# Replacing antibody residues against an acyl carrier protein

A helix-borne serine, at the position where acyl carrier proteins typically carry their phosphopantetheine arm, marks this binding site. The target was an acyl carrier protein from Hyphomicrobiales, possibly just one domain, and the binder was an antibody Fv. All structures and binding outcomes were computed, and none was measured.

Target: MQLYDVVAGVLKIDPSDLCEQSNALNTPNWDSLRHIELMLAVETTFGANFSMAEMVSMQDLGDMRKLLEVKGVKFDDSEPIRLSA

Starting antibody: VH: EVQLVESGGVVVQPGGSLRLSCAASGFTFSRNLMSWVRQAPGKGLEWVSLISWGEGFIYYADSVKGRFTISRDNSKNSLYLQMSSLRAEDTALYYCASLSLITPEGIIYGMSVWGKGTTVTVSS VL: DIQMTQSPSSLSASVGDRVTITCQASQVIRYFLNWYQQKPGKAPKLLIYDASNLLTGVPSRFSGSGSGTDFTFTISSLQPEDIATYYCQQDYKTPITFGPGTKVDIK

Modelled complex:
């Protein structure tokens, strides 16, 4: 499972344009509605459960990955983590 | 030291307006969800409002919707509550609280930082 | 809206007693339940987040358990400084809601 692919699918962008610092302020198509949609898609894809507080607190993909890891999600190495785009 | 300090609470007449402020220090304010919580004299805690770091998500309790406006200024590490059309039932101690705190182990979700509160009294 | 209830509304116990407080949500909130302590004249203090996670610096005599709709908060050995009102709170859905509180006193 690849985090960037899930997020890019919701946002209708190329996953190669995403990095750990990607957020609603620096990423095309990432508005409040899409933010909730991508958090729900991430829940479904990774089998995680988010509260509303968790969903609305996420600033960037790095925060999201860290929260998923705390929830027991393991990411494979087929999606290299990019610190910047 | 992590700190939240509320100000602006006064006695005000019904129908009046009042702006509360909350100053934050000792943590990265711009990364946190911020909330107002109130407590009427002798009563329990009542959540009032919440605002996200980028202001993309703003929520209100039904009892204050349309009358209160939450806002923040991340450059001043400040949270605000603009109150209007005040009613007697708005009389309370108003707390500022932060819902998230980043730690080495992760992000704590819960109101882990609270101010001391500022008292609003709505009385004729 | 998700309504939170607590039981009992108040209790008195002796120093050293085990104290148990329950909290019930009107809808499933999974594990997204926090517990707060409020001493007289003070701001609330977060003790437990996500049902069972004790904050650093909170004494180990405090614990929480539960999921779904039914949650329990326990003080394993009540101390004089634990005189307070205890609140549960959910942040699973808006509006955020608190329980009505449980007042704990020493006999």
């Amino acid at each position: 499972m690849q985090l960037y692919d899930v997020v890019a699918g919701v946002l209708k962008i190329d996953p190669s344009d995403l990095c750990e610092q990607s957020n609603a302020l620096n990423t095309p198509n990432w508005d409040s509605l899409r933010h909730i949609e991508l958090m729900l898609a991430v829940e479904t894809t990774f089998g995680a459960n988010f509260s509303m507080a968790e969903m609305v607190s996420m600033q960037d993909l790095g925060d999201m990955r860290k929260l998923l890891e705390v929830k027991g999600v393991k990411f494979d190495d087929s999606e290299p983590i990019r610190l910047s785009a | 030291e992590v700190q939240l300090v509320e100000s602006g609470g006064v006695v005000v007449q019904p129908g009046g307006s009042l702006r509360l402020s909350c100053a934050a220090s000792g943590f990265t304010f711009s990364r946190n969800l911020m909330s107002w919580v109130r407590q009427a004299p002798g009563k329990g805690l009542e959540w009032v409002s919440l605002i996200s770091w980028g202001e993309g998500f703003i929520y209100y309790a039904d009892s204050v919707k349309g009358r209160f406006t939450i806002s923040r200024d991340n450059s001043k590490n400040s949270l605000y509550l603009q109150m209007s059309s005040l009613r007697a039932e708005d009389t309370a101690l108003y707390y500022c609280a932060s819902l998230s705190l980043i730690t080495p182990e992760g992000i704590i979700y819960g109101m882990s930082v609270w101010g001391k509160g500022t008292t609003v009294t709505v009385s004729s | 809206d998700i309504q939170m209830t607590q039981s009992p509304s108040s209790l008195s116990a002796s120093v050293g007693d085990r104290v148990t407080i329950t909290c019930q949500a009107s809808q499933v909130i999974r594990y997204f339940l926090n517990w707060y302590q409020q001493k007289p004249g003070k701001a609330p203090k977060l003790l437990i987040y996500d049902a069972s996670n004790l904050l650093t610096g909170v004494p180990s005599r405090f614990s929480g358990s539960g999921s779904g709709t039914d949650f329990t908060f326990t003080i394993s050995s009540l101390q004089p400084e634990d005189i307070a009102t205890y609140y549960c709170q959910q942040d699973y859905k808006t509006p955020i809601t608190f329980g009505p509180g449980t007042k704990v006193d020493i006999k």

Numbering runs sequentially along each chain, not by an antibody scheme. Antibody residues are labelled heavy or light; all others are the target's. Each mutant was made from, and compared with, the best design so far, the incumbent.

## 1. Light Ile96Phe

Light Ile96, in CDR-L3, had no steady target contact. With phenylalanine introduced, the predicted verdict for binding was improvement, and this mutant became the incumbent. The ring packed against target Met52 and Ala53, probably filling nonpolar space that isoleucine could not reach.

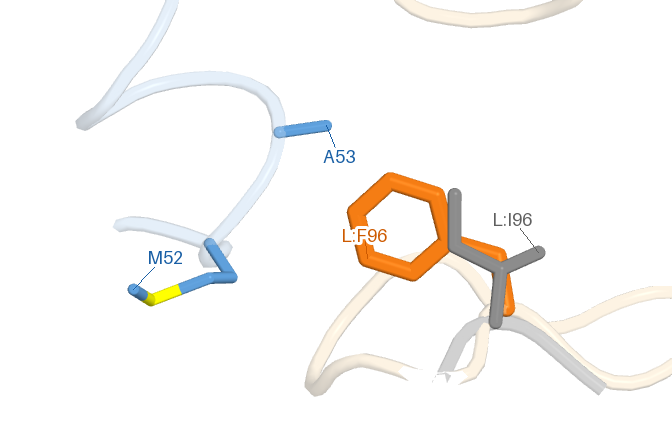
Light Ile96Phe beside Met52 and Ala53, with the old side chain gray, the new one orange and target residues blue. Here and below, any dashes link polar atoms that lie close in one sampled model; only those that persist from model to model count as bonds in the text.

## 2. Heavy Trp53Ser

Heavy Trp53, in CDR-H2, lay against target Leu25 and Gln59 and hydrogen-bonded to the Met58 backbone. The computed assessment was a probably neutral change, so the incumbent stayed. Serine hydrogen-bonded to Gln59, perhaps compensating for the ring, although heavy Tyr109 also lost contacts with Ala53 and Ser57.

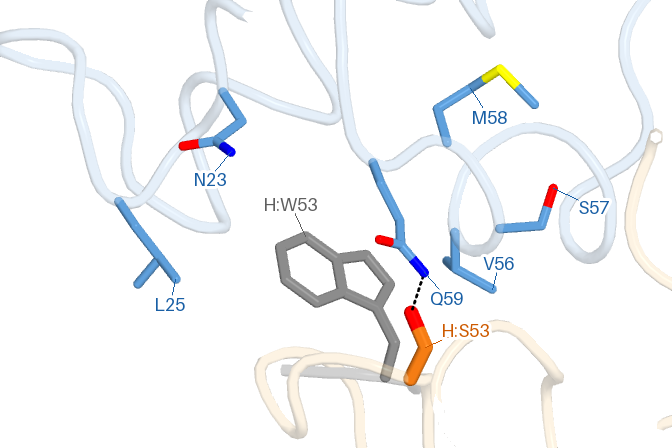
Heavy Trp53Ser near Leu25, Met58 and Gln59.

## 3. Heavy Ser52Pro and light Asp91Glu

Heavy Ser52 grazed target Val56, while light Asp91, in CDR-L3, packed against Ala53 and shared a backbone hydrogen bond with it. This mutant was expected to bind far less tightly and was dropped. No reliable complex emerged. Proline might have distorted CDR-H2, or the longer glutamate crowded Ala53.

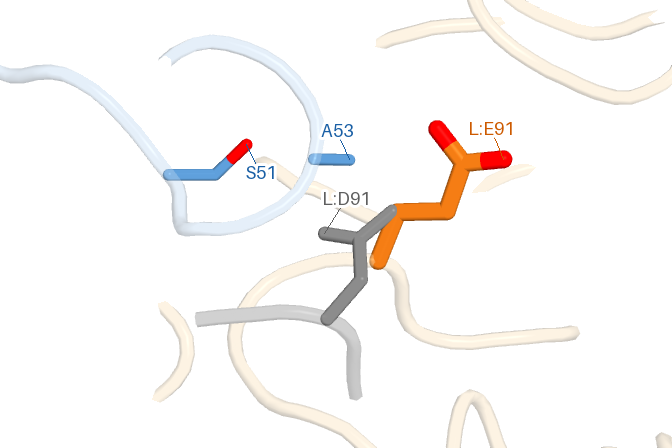
Light Asp91Glu near Ser51 and Ala53.

## 4. Heavy Gly106Tyr and light Phe32Leu

Heavy Gly106, in CDR-H3, brushed target Lys66 and Val70; light Phe32, in CDR-L1, rested on the Asn49–Ser51 loop. Making both replacements sent predicted binding sharply down, and neither was kept. Without a trustworthy pose, added bulk in one loop could not be separated from a lost ring in the other.

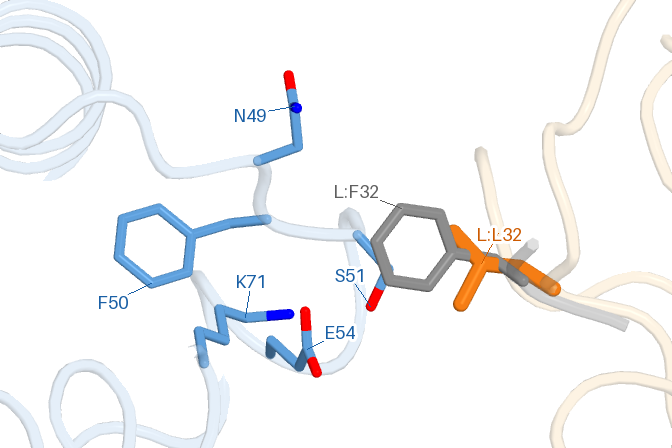
Light Phe32Leu beside Asn49, Phe50 and Ser51.

## 5. Heavy Gly106Asp and light Tyr92Glu

Heavy Gly106 skimmed the target, whereas light Tyr92, in CDR-L3, packed against Ser51 and hydrogen-bonded to Met52, backbone to backbone. Modelled binding hardly moved relative to the incumbent, which remained. Aspartate only grazed Lys66. Glutamate lost the packing but kept the backbone bond, which may have mattered more than the ring.

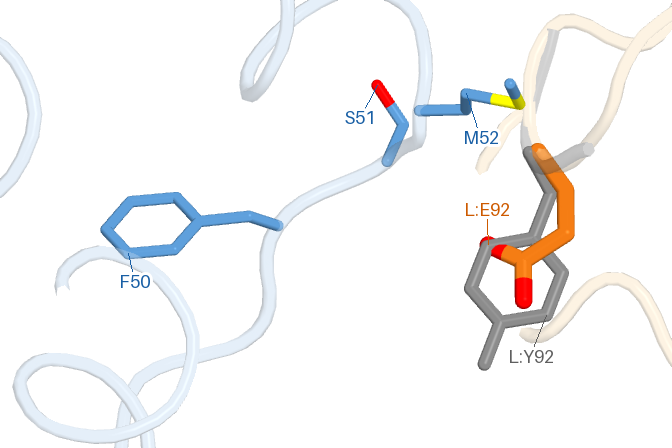
Light Tyr92Glu near Phe50, Ser51 and Met52.

## 6. Heavy Trp53Asp and heavy Glu105Leu

Heavy Trp53 contacted target Leu25, Met58 and Gln59; heavy Glu105, in CDR-H3, just reached Val70. The predicted verdict was severe impairment, and the pair was discarded. No dependable pose was found. Since serine had been tolerated at heavy 53, losing the ring seemed an insufficient explanation; the new charge or the leucine might have been responsible.

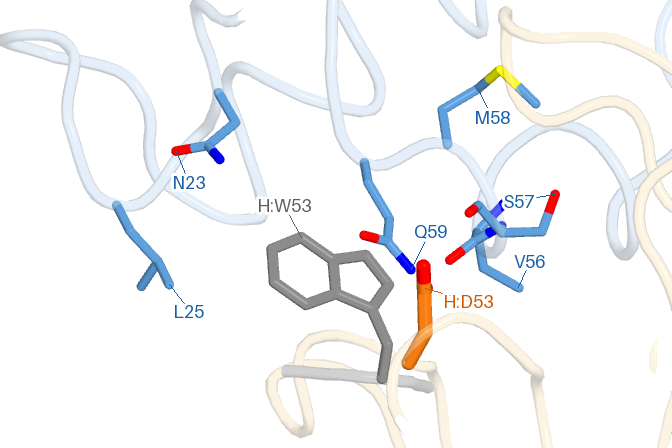
Heavy Trp53Asp, laid onto the earlier design's pose, near Leu25, Met58 and Gln59.

## 7. Heavy Gly56Met and heavy Thr103Tyr

Heavy Gly56, in CDR-H2, hydrogen-bonded through its backbone to target Ser32; heavy Thr103, in CDR-H3, had no steady contact. The computed assessment was a probably better binder, and both replacements entered the incumbent. Methionine spread across Ala24, Asp31, Ser32 and His35, while tyrosine found no steady partner. The flexible methionine plausibly helped by covering more surface, though it was never tested alone.

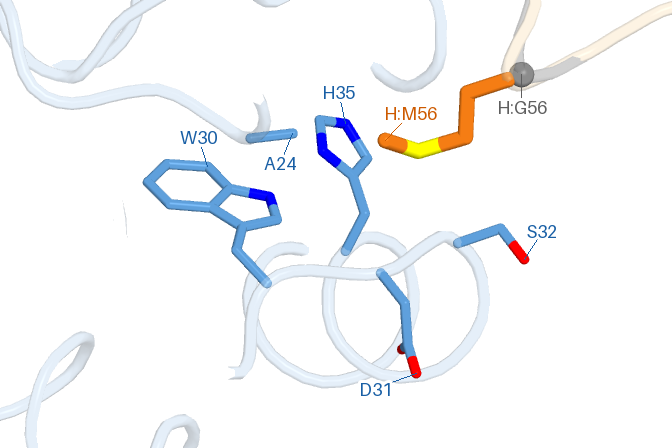
Heavy Gly56Met beside Ala24, Asp31, Ser32 and His35.

## 8. Heavy Ser30Asp

Heavy Ser30, in CDR-H1, made glancing contact with target Gln59. With aspartate, the antibody was expected to bind about as tightly, so serine stayed. The contact remained marginal, suggesting that the charge had little to interact with.

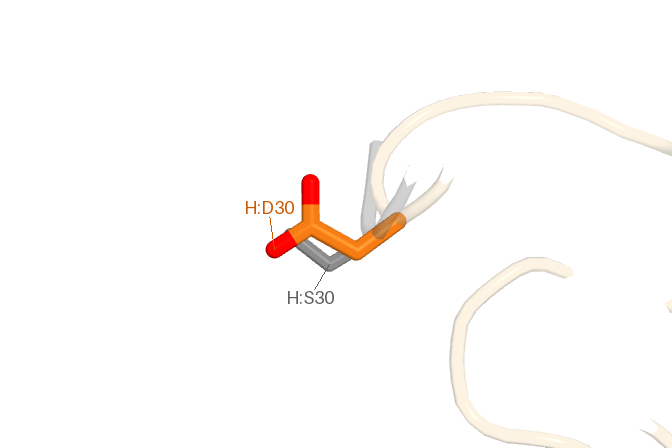
Heavy Ser30Asp, with no target residue close enough to be drawn.

## 9. Light Thr94Asn

Light Thr94, in CDR-L3, only brushed target Met52 in the incumbent. After this replacement, predicted binding stayed put, as did the incumbent. Asparagine brushed Met52 too, and heavy Met56 lost contact with Asp31. One small polar residue apparently served as well as another at this edge.

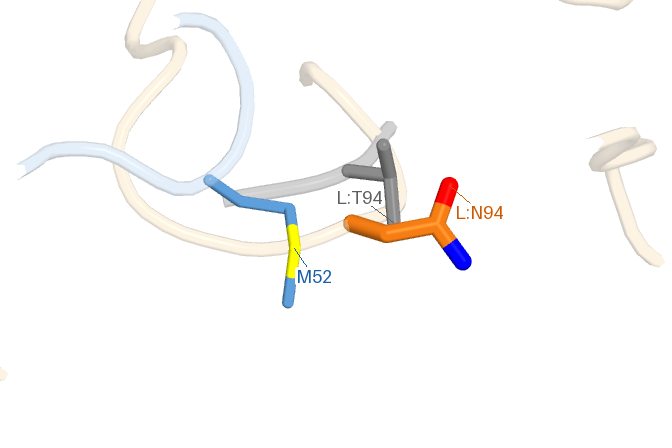
Light Thr94Asn near Met52.

## 10. Heavy Phe57Leu and light Tyr92Asp

Heavy Phe57, in CDR-H2, sat against target Ser32, His35, Ile36 and Val56; light Tyr92 contacted Ser51 and Met52. Modelled binding moved downward, and the pair was set aside. Leucine reached the same residues, aspartate kept only the Met52 backbone bond, and light Arg30 gained a salt bridge to Glu43. The contacts left the decline unexplained, but because glutamate had been tolerated at light 92, a poorer fit by leucine was plausible.

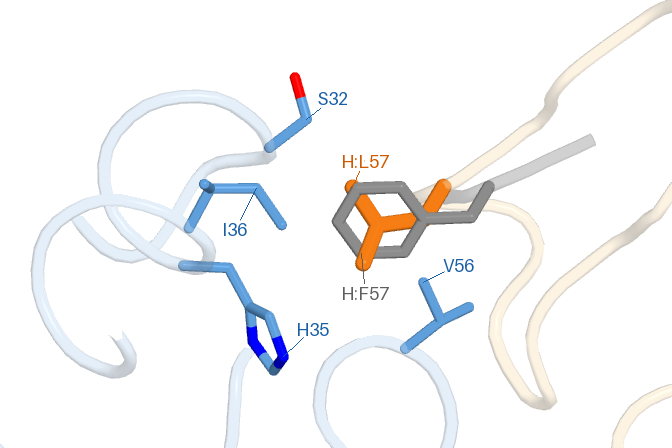
Heavy Phe57Leu against Ser32, His35, Ile36 and Val56.

## 11. Light Phe32Ser

Light Phe32 covered target Asn49, Phe50 and Ser51. With serine introduced, the predicted verdict was impairment, so phenylalanine stayed. Serine scarcely reached Ser51, and neighboring light Tyr31 lost its hydrogen bond to Lys71. The ring probably both covered the target loop and helped position CDR-L1.

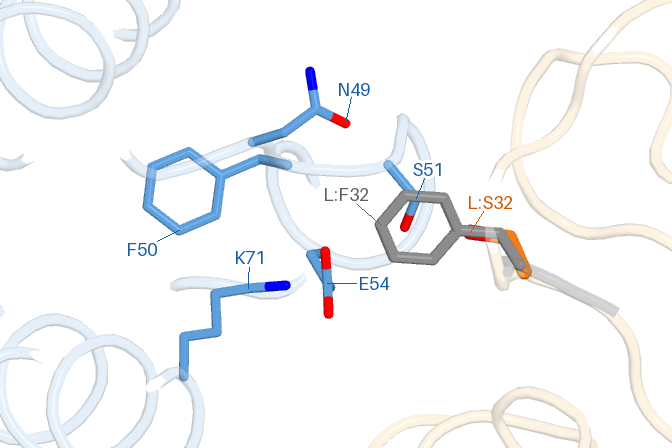
Light Phe32Ser near Asn49, Phe50, Ser51 and Lys71.

## 12. Heavy Arg31Lys and heavy Gly54Asn

Heavy Arg31, in CDR-H1, packed against and hydrogen-bonded to target Gln59 and formed salt bridges with Asp60 and Asp63; heavy Gly54, in CDR-H2, had no steady contact. The computed assessment was a probably better binder, making this the incumbent. Lysine kept the Gln59 packing and a backbone hydrogen bond but lost the salt bridges, while asparagine grazed Ala24 and Leu25. These contacts did not readily explain the gain.

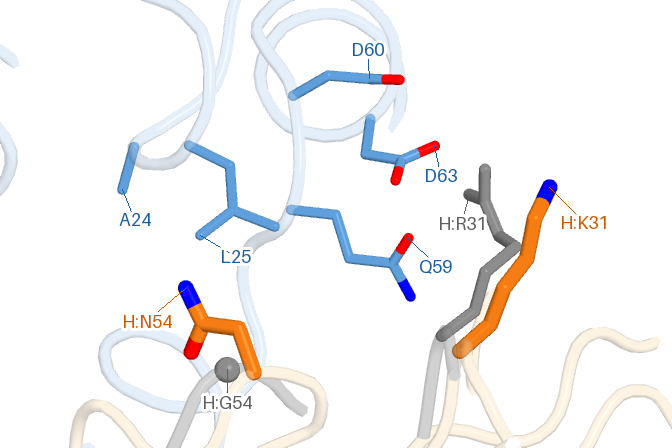
Heavy Arg31Lys and Gly54Asn near Ala24, Leu25, Gln59, Asp60 and Asp63.

## 13. Heavy Pro104Glu and heavy Gly110Val

Neither of these CDR-H3 residues had a steady target contact. With both replaced, the antibody was expected to bind more tightly, and it became the incumbent. Glutamate formed a salt bridge with Lys66, while valine found no steady partner. Heavy Tyr103 gained packing against Asp63, heavy Leu101 against Glu54 and heavy Ser52 against Val56, though some CDR-H1 packing disappeared. Charge pairing and a reseated loop may both have contributed.

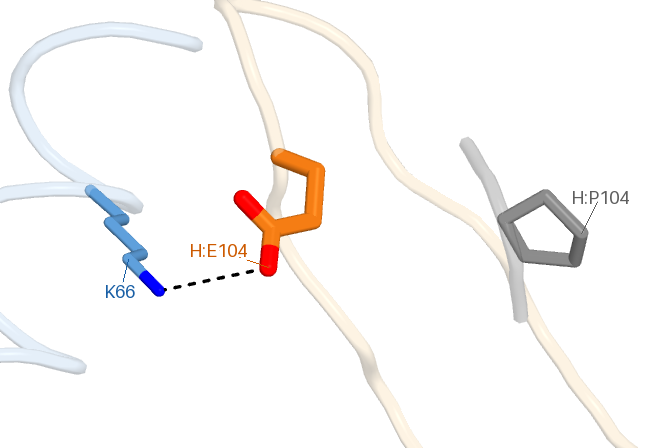
Heavy Pro104Glu beside Lys66, with the old binder laid onto the new pose.

## 14. Heavy Tyr103His and light Phe32Leu

Heavy Tyr103 by now lay along target Asp63, Lys66, Leu67 and Val70, and light Phe32 still covered Asn49–Ser51. Predicted binding fell steeply, and neither replacement was kept. Histidine had no steady contact, leucine retained only Ser51, and light Tyr31 again lost its bond to Lys71. Shrinking both side chains probably uncovered both patches.

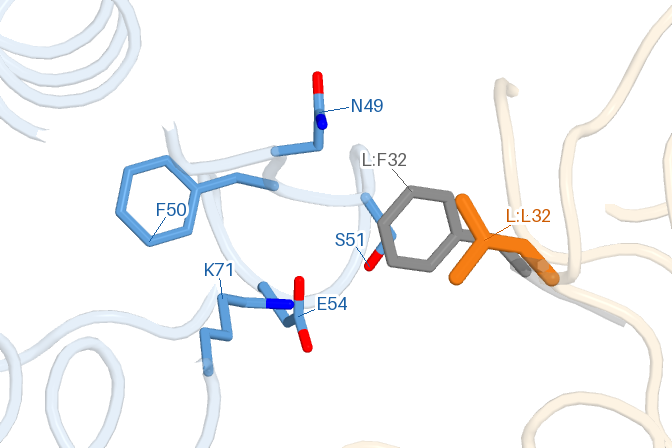
Light Phe32Leu near Asn49, Phe50, Ser51 and Lys71.

## 15. Heavy Phe57Val and light Asp91Tyr

Heavy Phe57 rested on target Ser32, His35, Ile36 and Val56, and light Asp91 held Ala53. Modelled binding moved far downward, leaving the incumbent in place. No credible pose emerged. Valine may have been too short for its patch, or tyrosine too bulky beside Ala53.

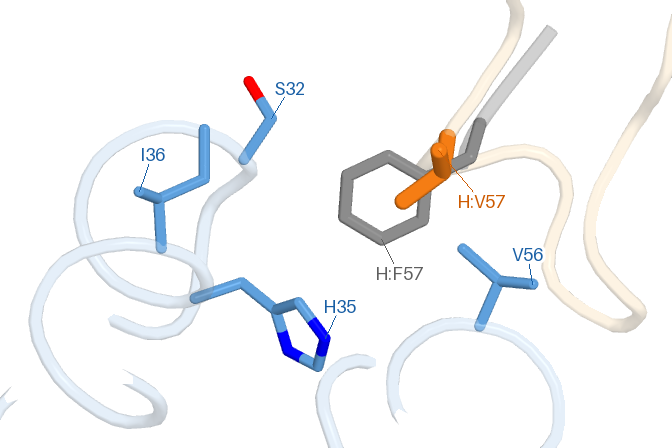
Heavy Phe57Val near Ser32, His35, Ile36 and Val56.

## 16. Heavy Gly106Tyr and light Phe96Met

Heavy Gly106 skimmed target Glu69 and Val70, while light Phe96 packed against Met52 and Ala53. The predicted verdict was severe impairment, and the pair was dropped. Tyrosine reached Val70, methionine kept Met52 but lost Ala53, and several heavy-chain contacts shifted. Losing the light-chain ring plausibly hurt, but tyrosine at heavy 106 had now appeared twice in much poorer mutants and was also suspect.

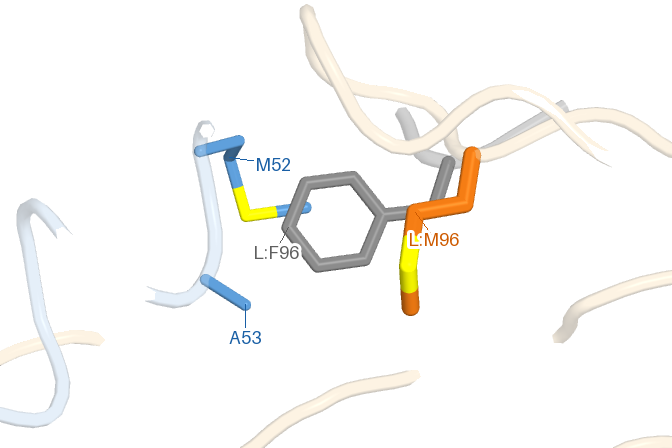
Light Phe96Met beside Met52 and Ala53.

## What the target wants

Mutant 13 was the best overall, with a confidently modelled interface and far better predicted binding than the start. It carried light Ile96Phe and heavy Arg31Lys, Gly54Asn, Gly56Met, Thr103Tyr, Pro104Glu and Gly110Val.

Final antibody: VH: EVQLVESGGVVVQPGGSLRLSCAASGFTFSKNLMSWVRQAPGKGLEWVSLISWNEMFIYYADSVKGRFTISRDNSKNSLYLQMSSLRAEDTALYYCASLSLIYEEGIIYVMSVWGKGTTVTVSS VL: DIQMTQSPSSLSASVGDRVTITCQASQVIRYFLNWYQQKPGKAPKLLIYDASNLLTGVPSRFSGSGSGTDFTFTISSLQPEDIATYYCQQDYKTPFTFGPGTKVDIK

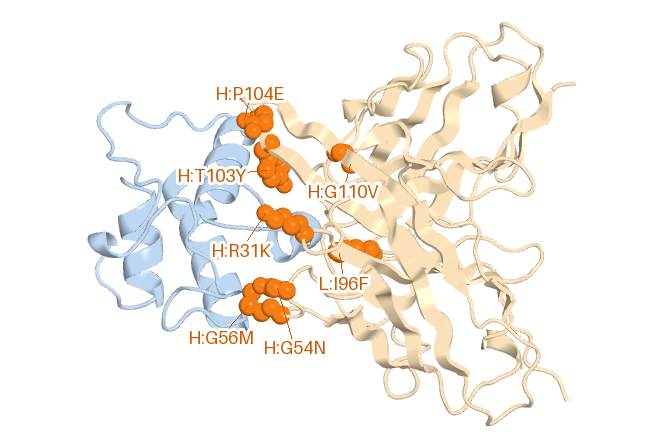
The final complex, with the target pale blue, the binder pale orange and side chains differing from the start as orange spheres.

The predictions favored aromatic cover, most clearly phenylalanine at light 96 against target Met52 and Ala53, and at light 32 over Asn49–Ser51. Evidence from paired replacements also supported heavy Phe57 and the long, nonpolar heavy Met56 around Ser32 and His35, with heavy Tyr103 along the Asp63–Val70 helix and acidic heavy Glu104 facing Lys66. Light Asp91 and Tyr92 supplied backbone hydrogen bonds to Ala53 and Met52.

Heavy 30 and light 94 tolerated the polar replacements tried, heavy 53 accepted serine, and the heavy Arg31 salt bridges appeared dispensable. The predictions argued against shrinking light Phe32 and, less certainly because these changes came in pairs, against shrinking the other favored aromatics, enlarging light Asp91, or placing proline at heavy 52, aspartate at heavy 53, leucine at heavy 105 or tyrosine at heavy 106.